# Fitting a helical minibinder to a YCII-related domain

A binder for this site has to cover an uneven surface, where proline rings and other nonpolar groups lie among polar side chains and exposed backbone. Burying nonpolar surface generally favors association, while burying a polar group without a partner carries a cost. The target is a YCII-related domain-containing protein from Ktedonobacterales, and the binder has 63 residues. All structures here are computed, and every verdict on binding comes from a prediction of the interface, not a measurement.

Target sequence: MNKFLLLYKGPATSPDASHDGWPQWFTGLGEHLLDVGSPMKQGYTLHGDGSADESATPLNGYSIIQAEERAEAFRLVQSHPYLSLGDEYTVEIFALG

Starting binder: MTEDELILKELKEMIENMSVDELWESYQIAIKLAIRNKGNKKLKKELEEFADKLLKRYFEASQ

The predicted pose of the binder on its target:
Amino acid sequence: MNKFLLLYKGPATSPDASHDGWPQWFTGLGEHLLDVGSPMKQGYTLHGDGSADESATPLNGYSIIQAEERAEAFRLVQSHPYLSLGDEYTVEIFALG
Amino acid sequence: MTEDELILKELKEMIENMSVDELWESYQIAIKLAIRNKGNKKLKKELEEFADKLLKRYFEASQ
């Protein structure tokens, strides 16, 4: 199976914003789940000269899953509760390795 | 009592004193145990419910 990085993209959510259904989504993945991941805080861009800026990339967290191919990864992610938070909340999906 | 039931019991006894990092680690453990116990509907459901509790406490403690 191939590994896929999921990046939870969207405006910063409140710390107690609804995470309803997340544990059930993870357990429903079974063997497709590789890493539950973590919430992510404000990111930074580090430049080659050592300077740093706050990142404009709006990422709230990540997870890692495995699937036979991209189409299966899409089907698995399509039911994620994160996608029900509104139009600005999307999941970026990157094949790893 | 299975090993996984014992782990759940121990986590339940610890939750009141978990740090933010321990809450997150325990949440990941509860998810893995629920997956491992897919053939035991009662235990899987109990683990999912406990994972919900851990996740809620994690975000409360992170504020």

The site comprises the target's helical stretch from Trp22 to Thr27 and the loops on either side. The binder faces it with helix 2 (Trp24, Tyr27, Ile31, Ala34, Ile35) and helix 3 (Glu48, Ala51, Asp52, Leu55, Tyr58, Phe59). Every edit is in the binder, and each variant is compared with its parent, the best design up to that point.

## Tyrosine 58 to glutamine, phenylalanine 59 to serine

This pair is predicted to be strongly deleterious. In the parent, both helix 3 rings rest on the target's Pro39, and Phe59 also reaches its Pro15 and His19. Gln58 finds no steady partner and Ser59 keeps only Pro15. Aromatic faces fit well against proline, and small polar groups probably cannot replace that cover.

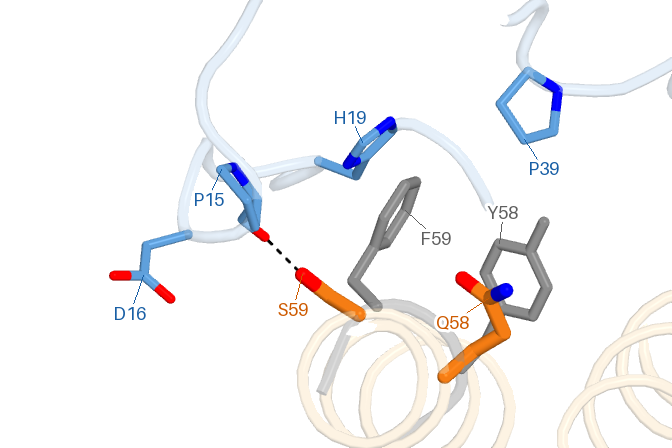
Binder edits tyrosine 58 to glutamine and phenylalanine 59 to serine near target Pro15, His19 and Pro39, with old side chains gray, new ones orange and target residues blue. The close-ups each come from a single predicted structure, whose polar contacts are dashed; a bond that most other predictions lack is treated as absent in the text.

## Aspartate 52 to lysine, phenylalanine 59 to alanine

The variant underperforms in silico. Lys52 trades a hydrogen bond with the target's Gln24 for contact with its Pro23, while Ala59 retains only target Pro15. The binder's Gln28 gains a hydrogen bond to the backbone of target Gly37, apparently too little to compensate.

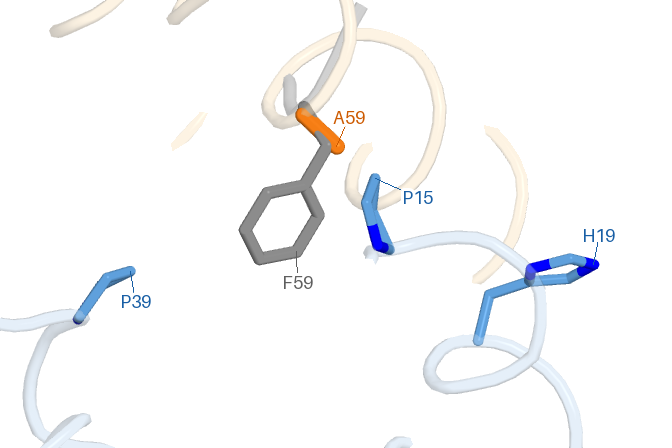
Phenylalanine 59 to alanine, with target Pro15, His19 and Pro39.

## Isoleucine 31 to methionine, phenylalanine 59 to proline

The predicted effect is severely deleterious, and no reliable complex emerges. The parent's Ile31 sits centrally, against target Pro23, Phe26, Thr27 and Val36. Flexible methionine may fit there less well, and proline both removes the ring at 59 and tends to disrupt helices.

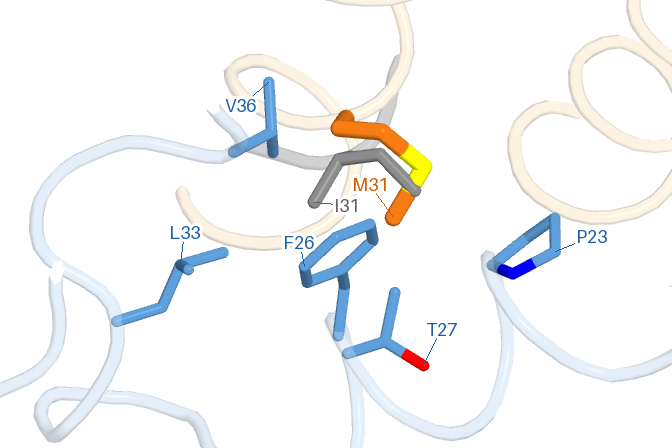
Isoleucine 31 to methionine, with target Pro23, Phe26, Thr27 and Val36.

## Tyrosine 27 to isoleucine, isoleucine 35 to phenylalanine

These helix 2 edits underperform badly in silico, leaving the binder's placement uncertain. In the parent, Tyr27 covers target Pro23, Phe26 and Val36, and Ile35 meets target Thr27, Gly30 and Leu33. Both replacements are hydrophobic, which suggests that shape matters at one or both positions.

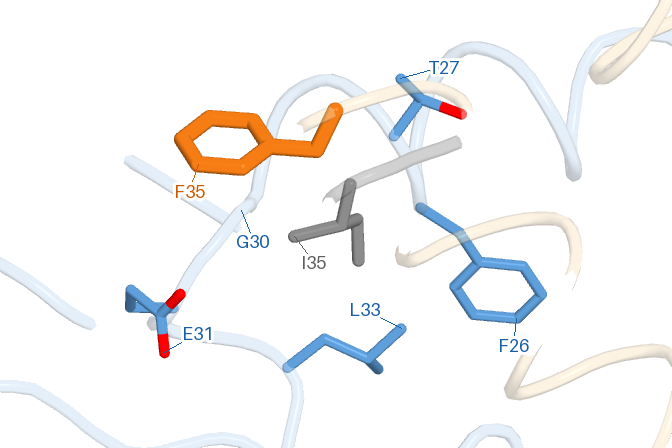
Isoleucine 35 to phenylalanine, with target Thr27, Gly30 and Leu33.

## Glutamate 48 to glutamine, phenylalanine 59 to tyrosine

Together these are predicted to be deleterious. Gln48 preserves glutamate's hydrogen bond and packing with target Thr27. Tyr59 forms a hydrogen bond to target His19 but leaves both Pro15 and Pro39, so the new bond may be worth less than the lost packing.

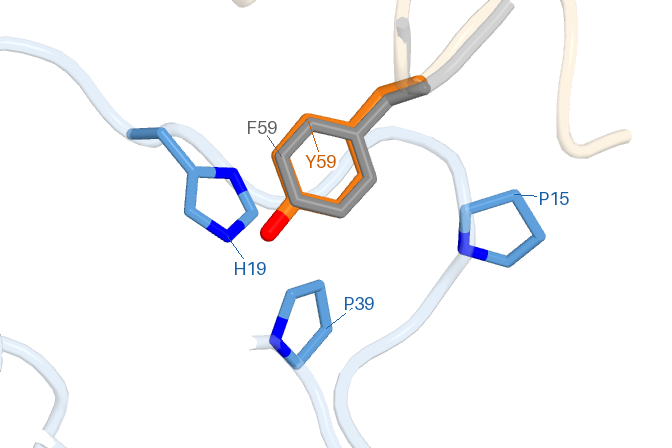
Phenylalanine 59 to tyrosine, with target Pro15, His19 and Pro39.

## Tryptophan 24 to serine, phenylalanine 59 to isoleucine

In silico, this variant underperforms by a wide margin. The binder's Trp24 lies along the target loop from Val36 to Pro39 and hydrogen-bonds to the Gly37 backbone; serine keeps none of this. Ile59 touches only target His19, and the binder's Ile35 loses target Leu33. New hydrogen bonds to target Ser38 and Lys41 do not appear to make up the difference.

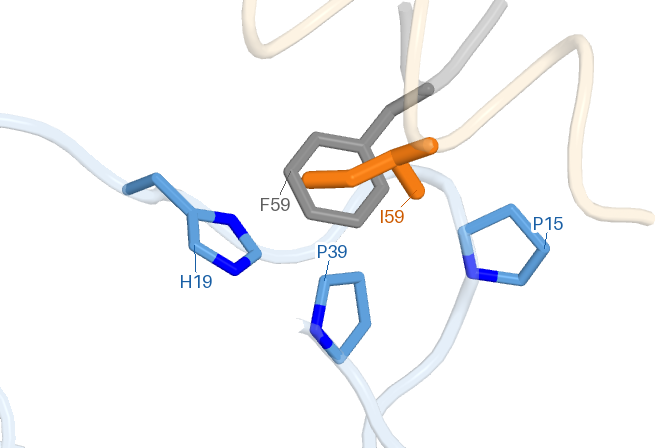
Phenylalanine 59 to isoleucine, with target Pro15, His19 and Pro39.

## Lysine 32 to phenylalanine, glutamate 48 to isoleucine

This combination is predicted to be beneficial. On helix 2, Lys32 has no steady partner, whereas Phe32 reaches target Leu33. On helix 3, Ile48 gives up the hydrogen bond to target Thr27 but lies against both that residue and target Gln24. The binder's Asp52 also loses its hydrogen bond. Added nonpolar burial plausibly outweighs both losses, though the credit cannot be divided between the edits. Both carry forward into the new parent.

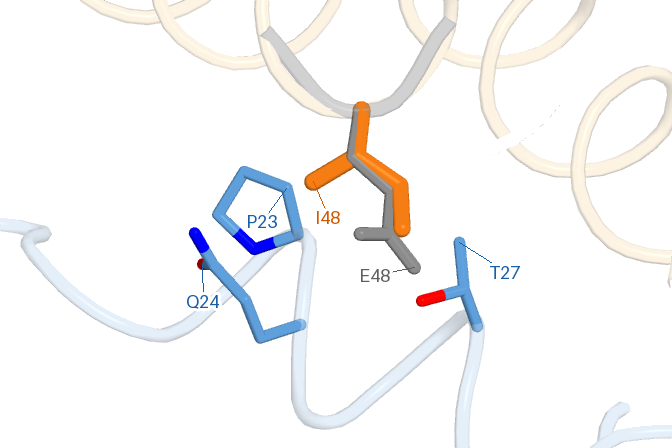
Glutamate 48 to isoleucine, with target Pro23, Gln24 and Thr27.

## Isoleucine 31 to valine, isoleucine 48 to leucine

Conservative as they look, these edits underperform in silico. Val31, one carbon shorter, keeps target Val36 but loses Pro23, Phe26 and Thr27. Leu48 shifts from target Gln24 to Pro23, and the binder's Ala34 leaves target Thr27. The center of the interface seems less well filled.

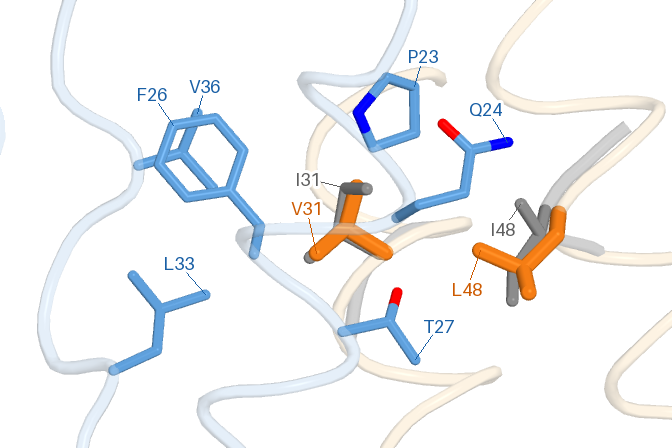
Isoleucine 31 to valine and isoleucine 48 to leucine, with target Pro23, Gln24, Phe26, Thr27 and Val36.

## Glutamine 28 to alanine, phenylalanine 32 to valine

Shortening these helix 2 side chains is predicted to be highly deleterious. Ala28 only grazes target Val36, which Gln28 contacts, and Val32 falls short of target Leu33. The binder's Tyr27 also loses Val36, so this nonpolar patch is probably left more exposed.

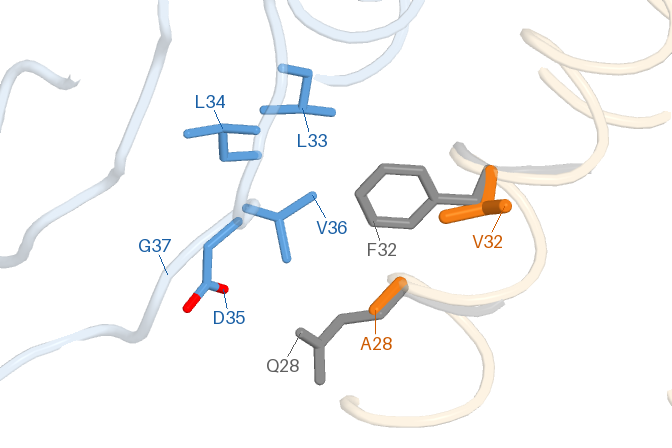
Glutamine 28 to alanine and phenylalanine 32 to valine, with target Leu33 and Val36.

## Glutamine 28 to tyrosine, phenylalanine 59 to alanine

The variant greatly underperforms its parent in silico. Tyr28 keeps target Val36 and adds packing and a hydrogen bond with target Asp35. However, Ala59 abandons target His19 and Pro39, merely brushing Pro15, and the binder's Trp24 loses Val36. The missing ring may mask any benefit from tyrosine.

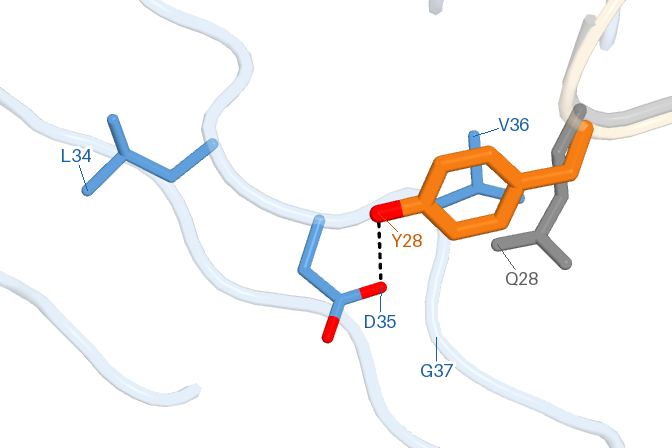
Glutamine 28 to tyrosine, with target Asp35, Val36 and Gly37.

## Isoleucine 48 to arginine, aspartate 52 to tyrosine

A strongly deleterious effect is predicted, with no dependable binding arrangement. Tyrosine removes a negative charge near target Asp20, which should help in principle. But both replacements are bulky, and arginine puts a charge where Ile48 meets target Gln24 and Thr27. Crowding or charge burial could be responsible.

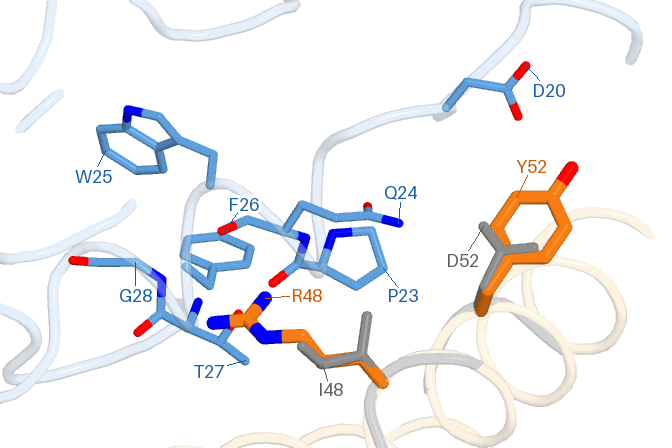
Isoleucine 48 to arginine and aspartate 52 to tyrosine, laid onto the parent's pose near target Asp20, Gln24 and Thr27.

## Phenylalanine 32 to isoleucine, lysine 56 to asparagine

This pair underperforms in silico. Position 56, on helix 3, has no steady target contact before or after. Ile32, like valine earlier, misses target Leu33, suggesting that this position needs reach as well as hydrophobicity.

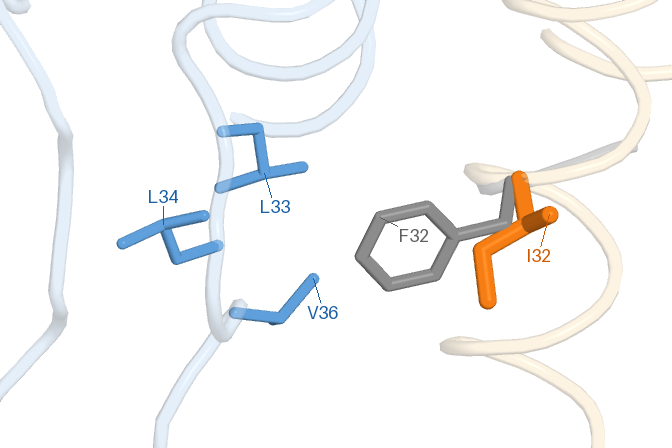
Phenylalanine 32 to isoleucine, with target Leu33, Leu34 and Val36.

## Glutamine 28 to valine, leucine 55 to serine

The change is predicted to be roughly neutral, and the parent stays. Val28 maintains the contact with target Val36, while Ser55 gives up leucine's contacts with target His19 and Pro23. Either those contribute little or valine offsets their loss.

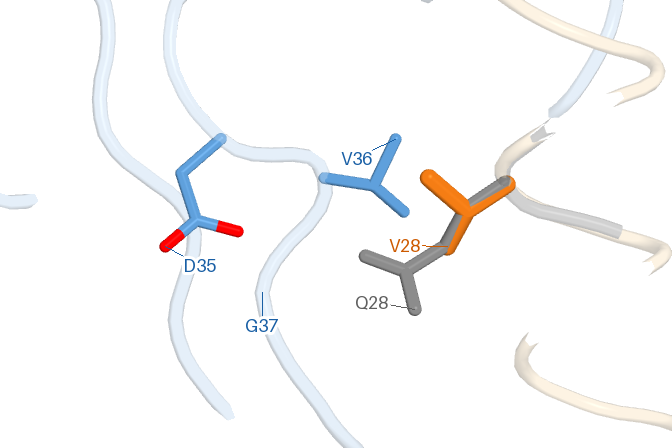
Glutamine 28 to valine, with target Asp35, Val36 and Gly37.

## Leucine 55 to glutamine, phenylalanine 59 to tryptophan

This variant outperforms the parent in silico. In this parent Phe59 meets target His19 and Pro39; the larger indole of Trp59 spans Pro15 as well. Gln55 makes only glancing contact with target His19 and Pro23, and the binder's Trp24 loses target Val36. The broader ring is the likelier source of the gain, although it is not tested alone. Both edits pass to the new parent.

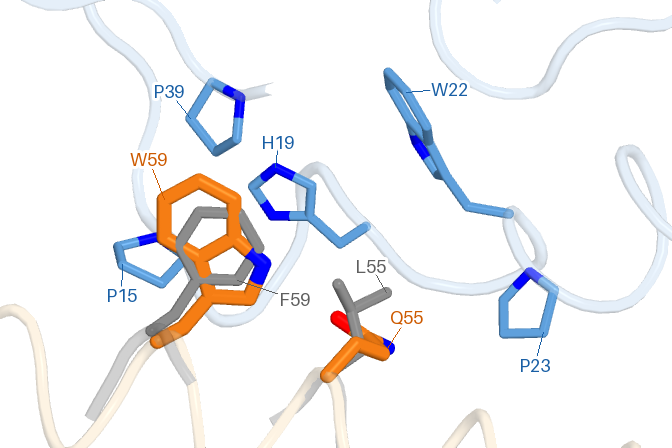
Leucine 55 to glutamine and phenylalanine 59 to tryptophan, with target Pro15, His19, Pro23 and Pro39.

## Alanine 34 to glutamine, aspartate 52 to threonine

These edits are predicted to be severely deleterious, and the binder cannot be placed with confidence. The parent's Ala34 sits against target Thr27, where glutamine may not fit. Asp52 hardly contacts target Pro23, but threonine's branching could disfavor the binder's helix.

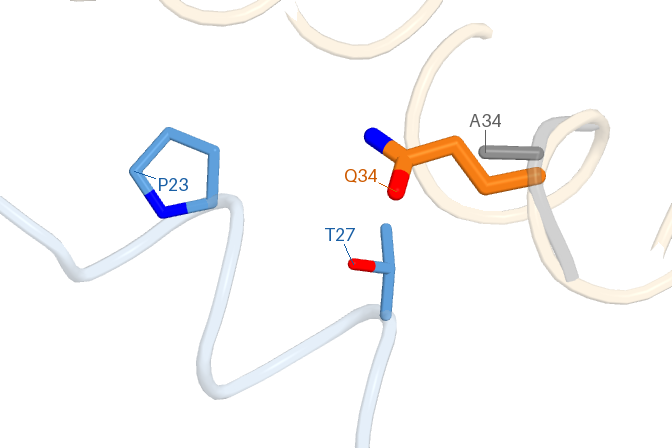
Alanine 34 to glutamine, laid onto the parent's pose near target Pro23 and Thr27.

## Isoleucine 48 to leucine, tryptophan 59 to alanine

The result underperforms drastically in silico and yields no trustworthy complex. Alanine removes the ring spanning target Pro15, His19 and Pro39, while leucine reshapes the side chain facing target Gln24 and Thr27. Altering both ends of the helix 3 interface may leave it poorly anchored.

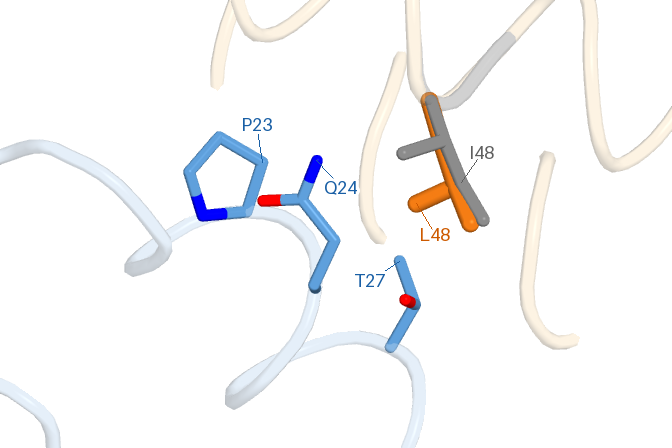
Isoleucine 48 to leucine, laid onto the parent's pose near target Pro23, Gln24 and Thr27.

## Isoleucine 35 to valine, glutamine 55 to histidine

A large deleterious effect is predicted. Val35 keeps target Thr27 and Gly30 but no longer reaches Leu33. His55 settles against target His19 and Trp22, and the binder's Trp24 regains target Val36. Losing Leu33 may contribute, but the contacts do not explain so large a drop.

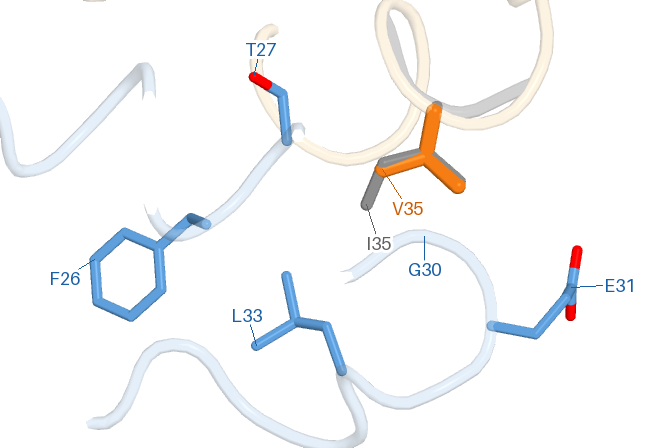
Isoleucine 35 to valine, with target Thr27, Gly30 and Leu33.

## Glutamine 55 to methionine, tyrosine 58 to arginine

Here the variant markedly underperforms in silico. Met55 contacts target His19, Arg58 only skims target Pro39, and the unedited Trp59 loses both of those residues. The binder's Trp24 and Ala51 gain target Val36 and Pro23, respectively, apparently too little to compensate. Tyr58 may help hold the neighboring tryptophan in place, or methionine may displace it.

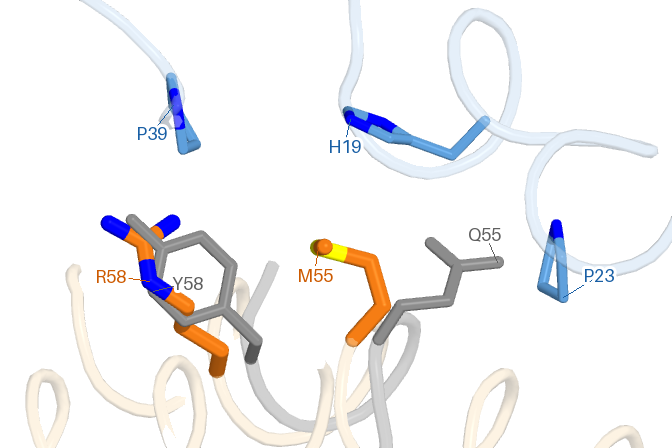
Glutamine 55 to methionine and tyrosine 58 to arginine, with target His19, Pro23 and Pro39.

## Isoleucine 31 to aspartate, glutamine 63 to arginine

This pair is predicted to be strongly deleterious, with no convincing docked arrangement. The binder's terminal Gln63 has no steady target contact in the parent. Aspartate is the likelier cause, since it puts a charge where Ile31 nestles among target Pro23, Phe26, Thr27 and Val36.

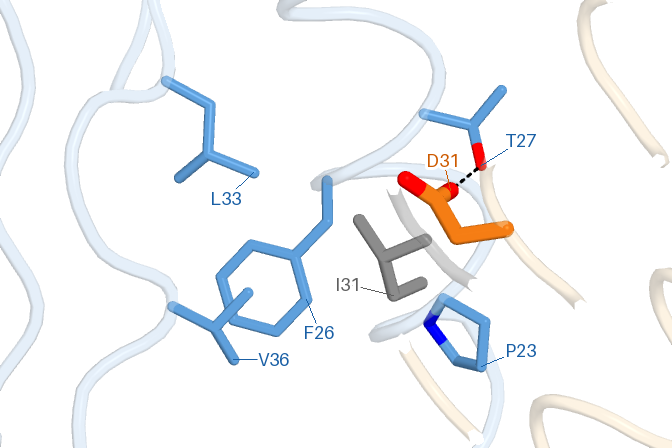
Isoleucine 31 to aspartate, with target Pro23, Phe26, Thr27 and Val36.

## The resulting design and what the target favors

The best design carries four edits: lysine 32 to phenylalanine, glutamate 48 to isoleucine, leucine 55 to glutamine and phenylalanine 59 to tryptophan. It outperforms the starting binder in silico, and its interface is predicted with confidence.

Final binder: MTEDELILKELKEMIENMSVDELWESYQIAIFLAIRNKGNKKLKKELIEFADKLQKRYWEASQ

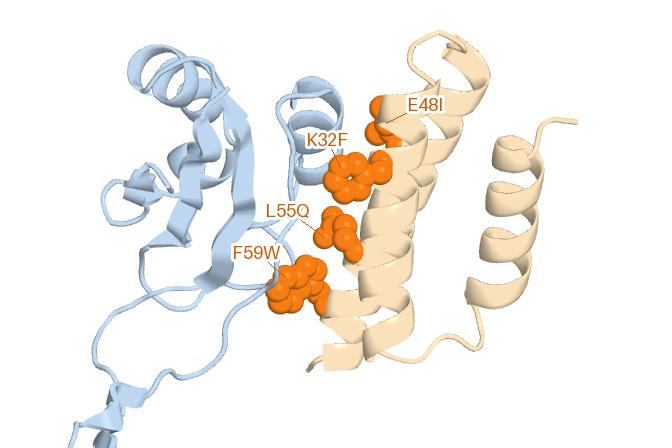
The final complex, with the target pale blue, the binder pale orange and side chains that differ from the start as orange spheres.

Because the edits come in pairs, preferences at single positions are inferences. The predictions favor a closely fitted nonpolar center, with the binder's Tyr27 and Ile31 over target Pro23, Phe26 and Val36. Around target Thr27, they favor a small Ala34 and isoleucines at binder positions 35 and 48. Target Leu33 is best covered by side chains that reach it, the binder's Phe32 and Ile35.

The target's loops appear to want broad rings: binder Trp24 along Gly37 to Pro39 with its backbone hydrogen bond, Tyr58 on Pro39, and Trp59 across Pro15, His19 and Pro39. Binder positions 28 and 55 allow some variation. The predictions argue against shrinking the aromatic side chains, placing charge at position 31, crowding the target's helix, or giving up packing for an extra hydrogen bond.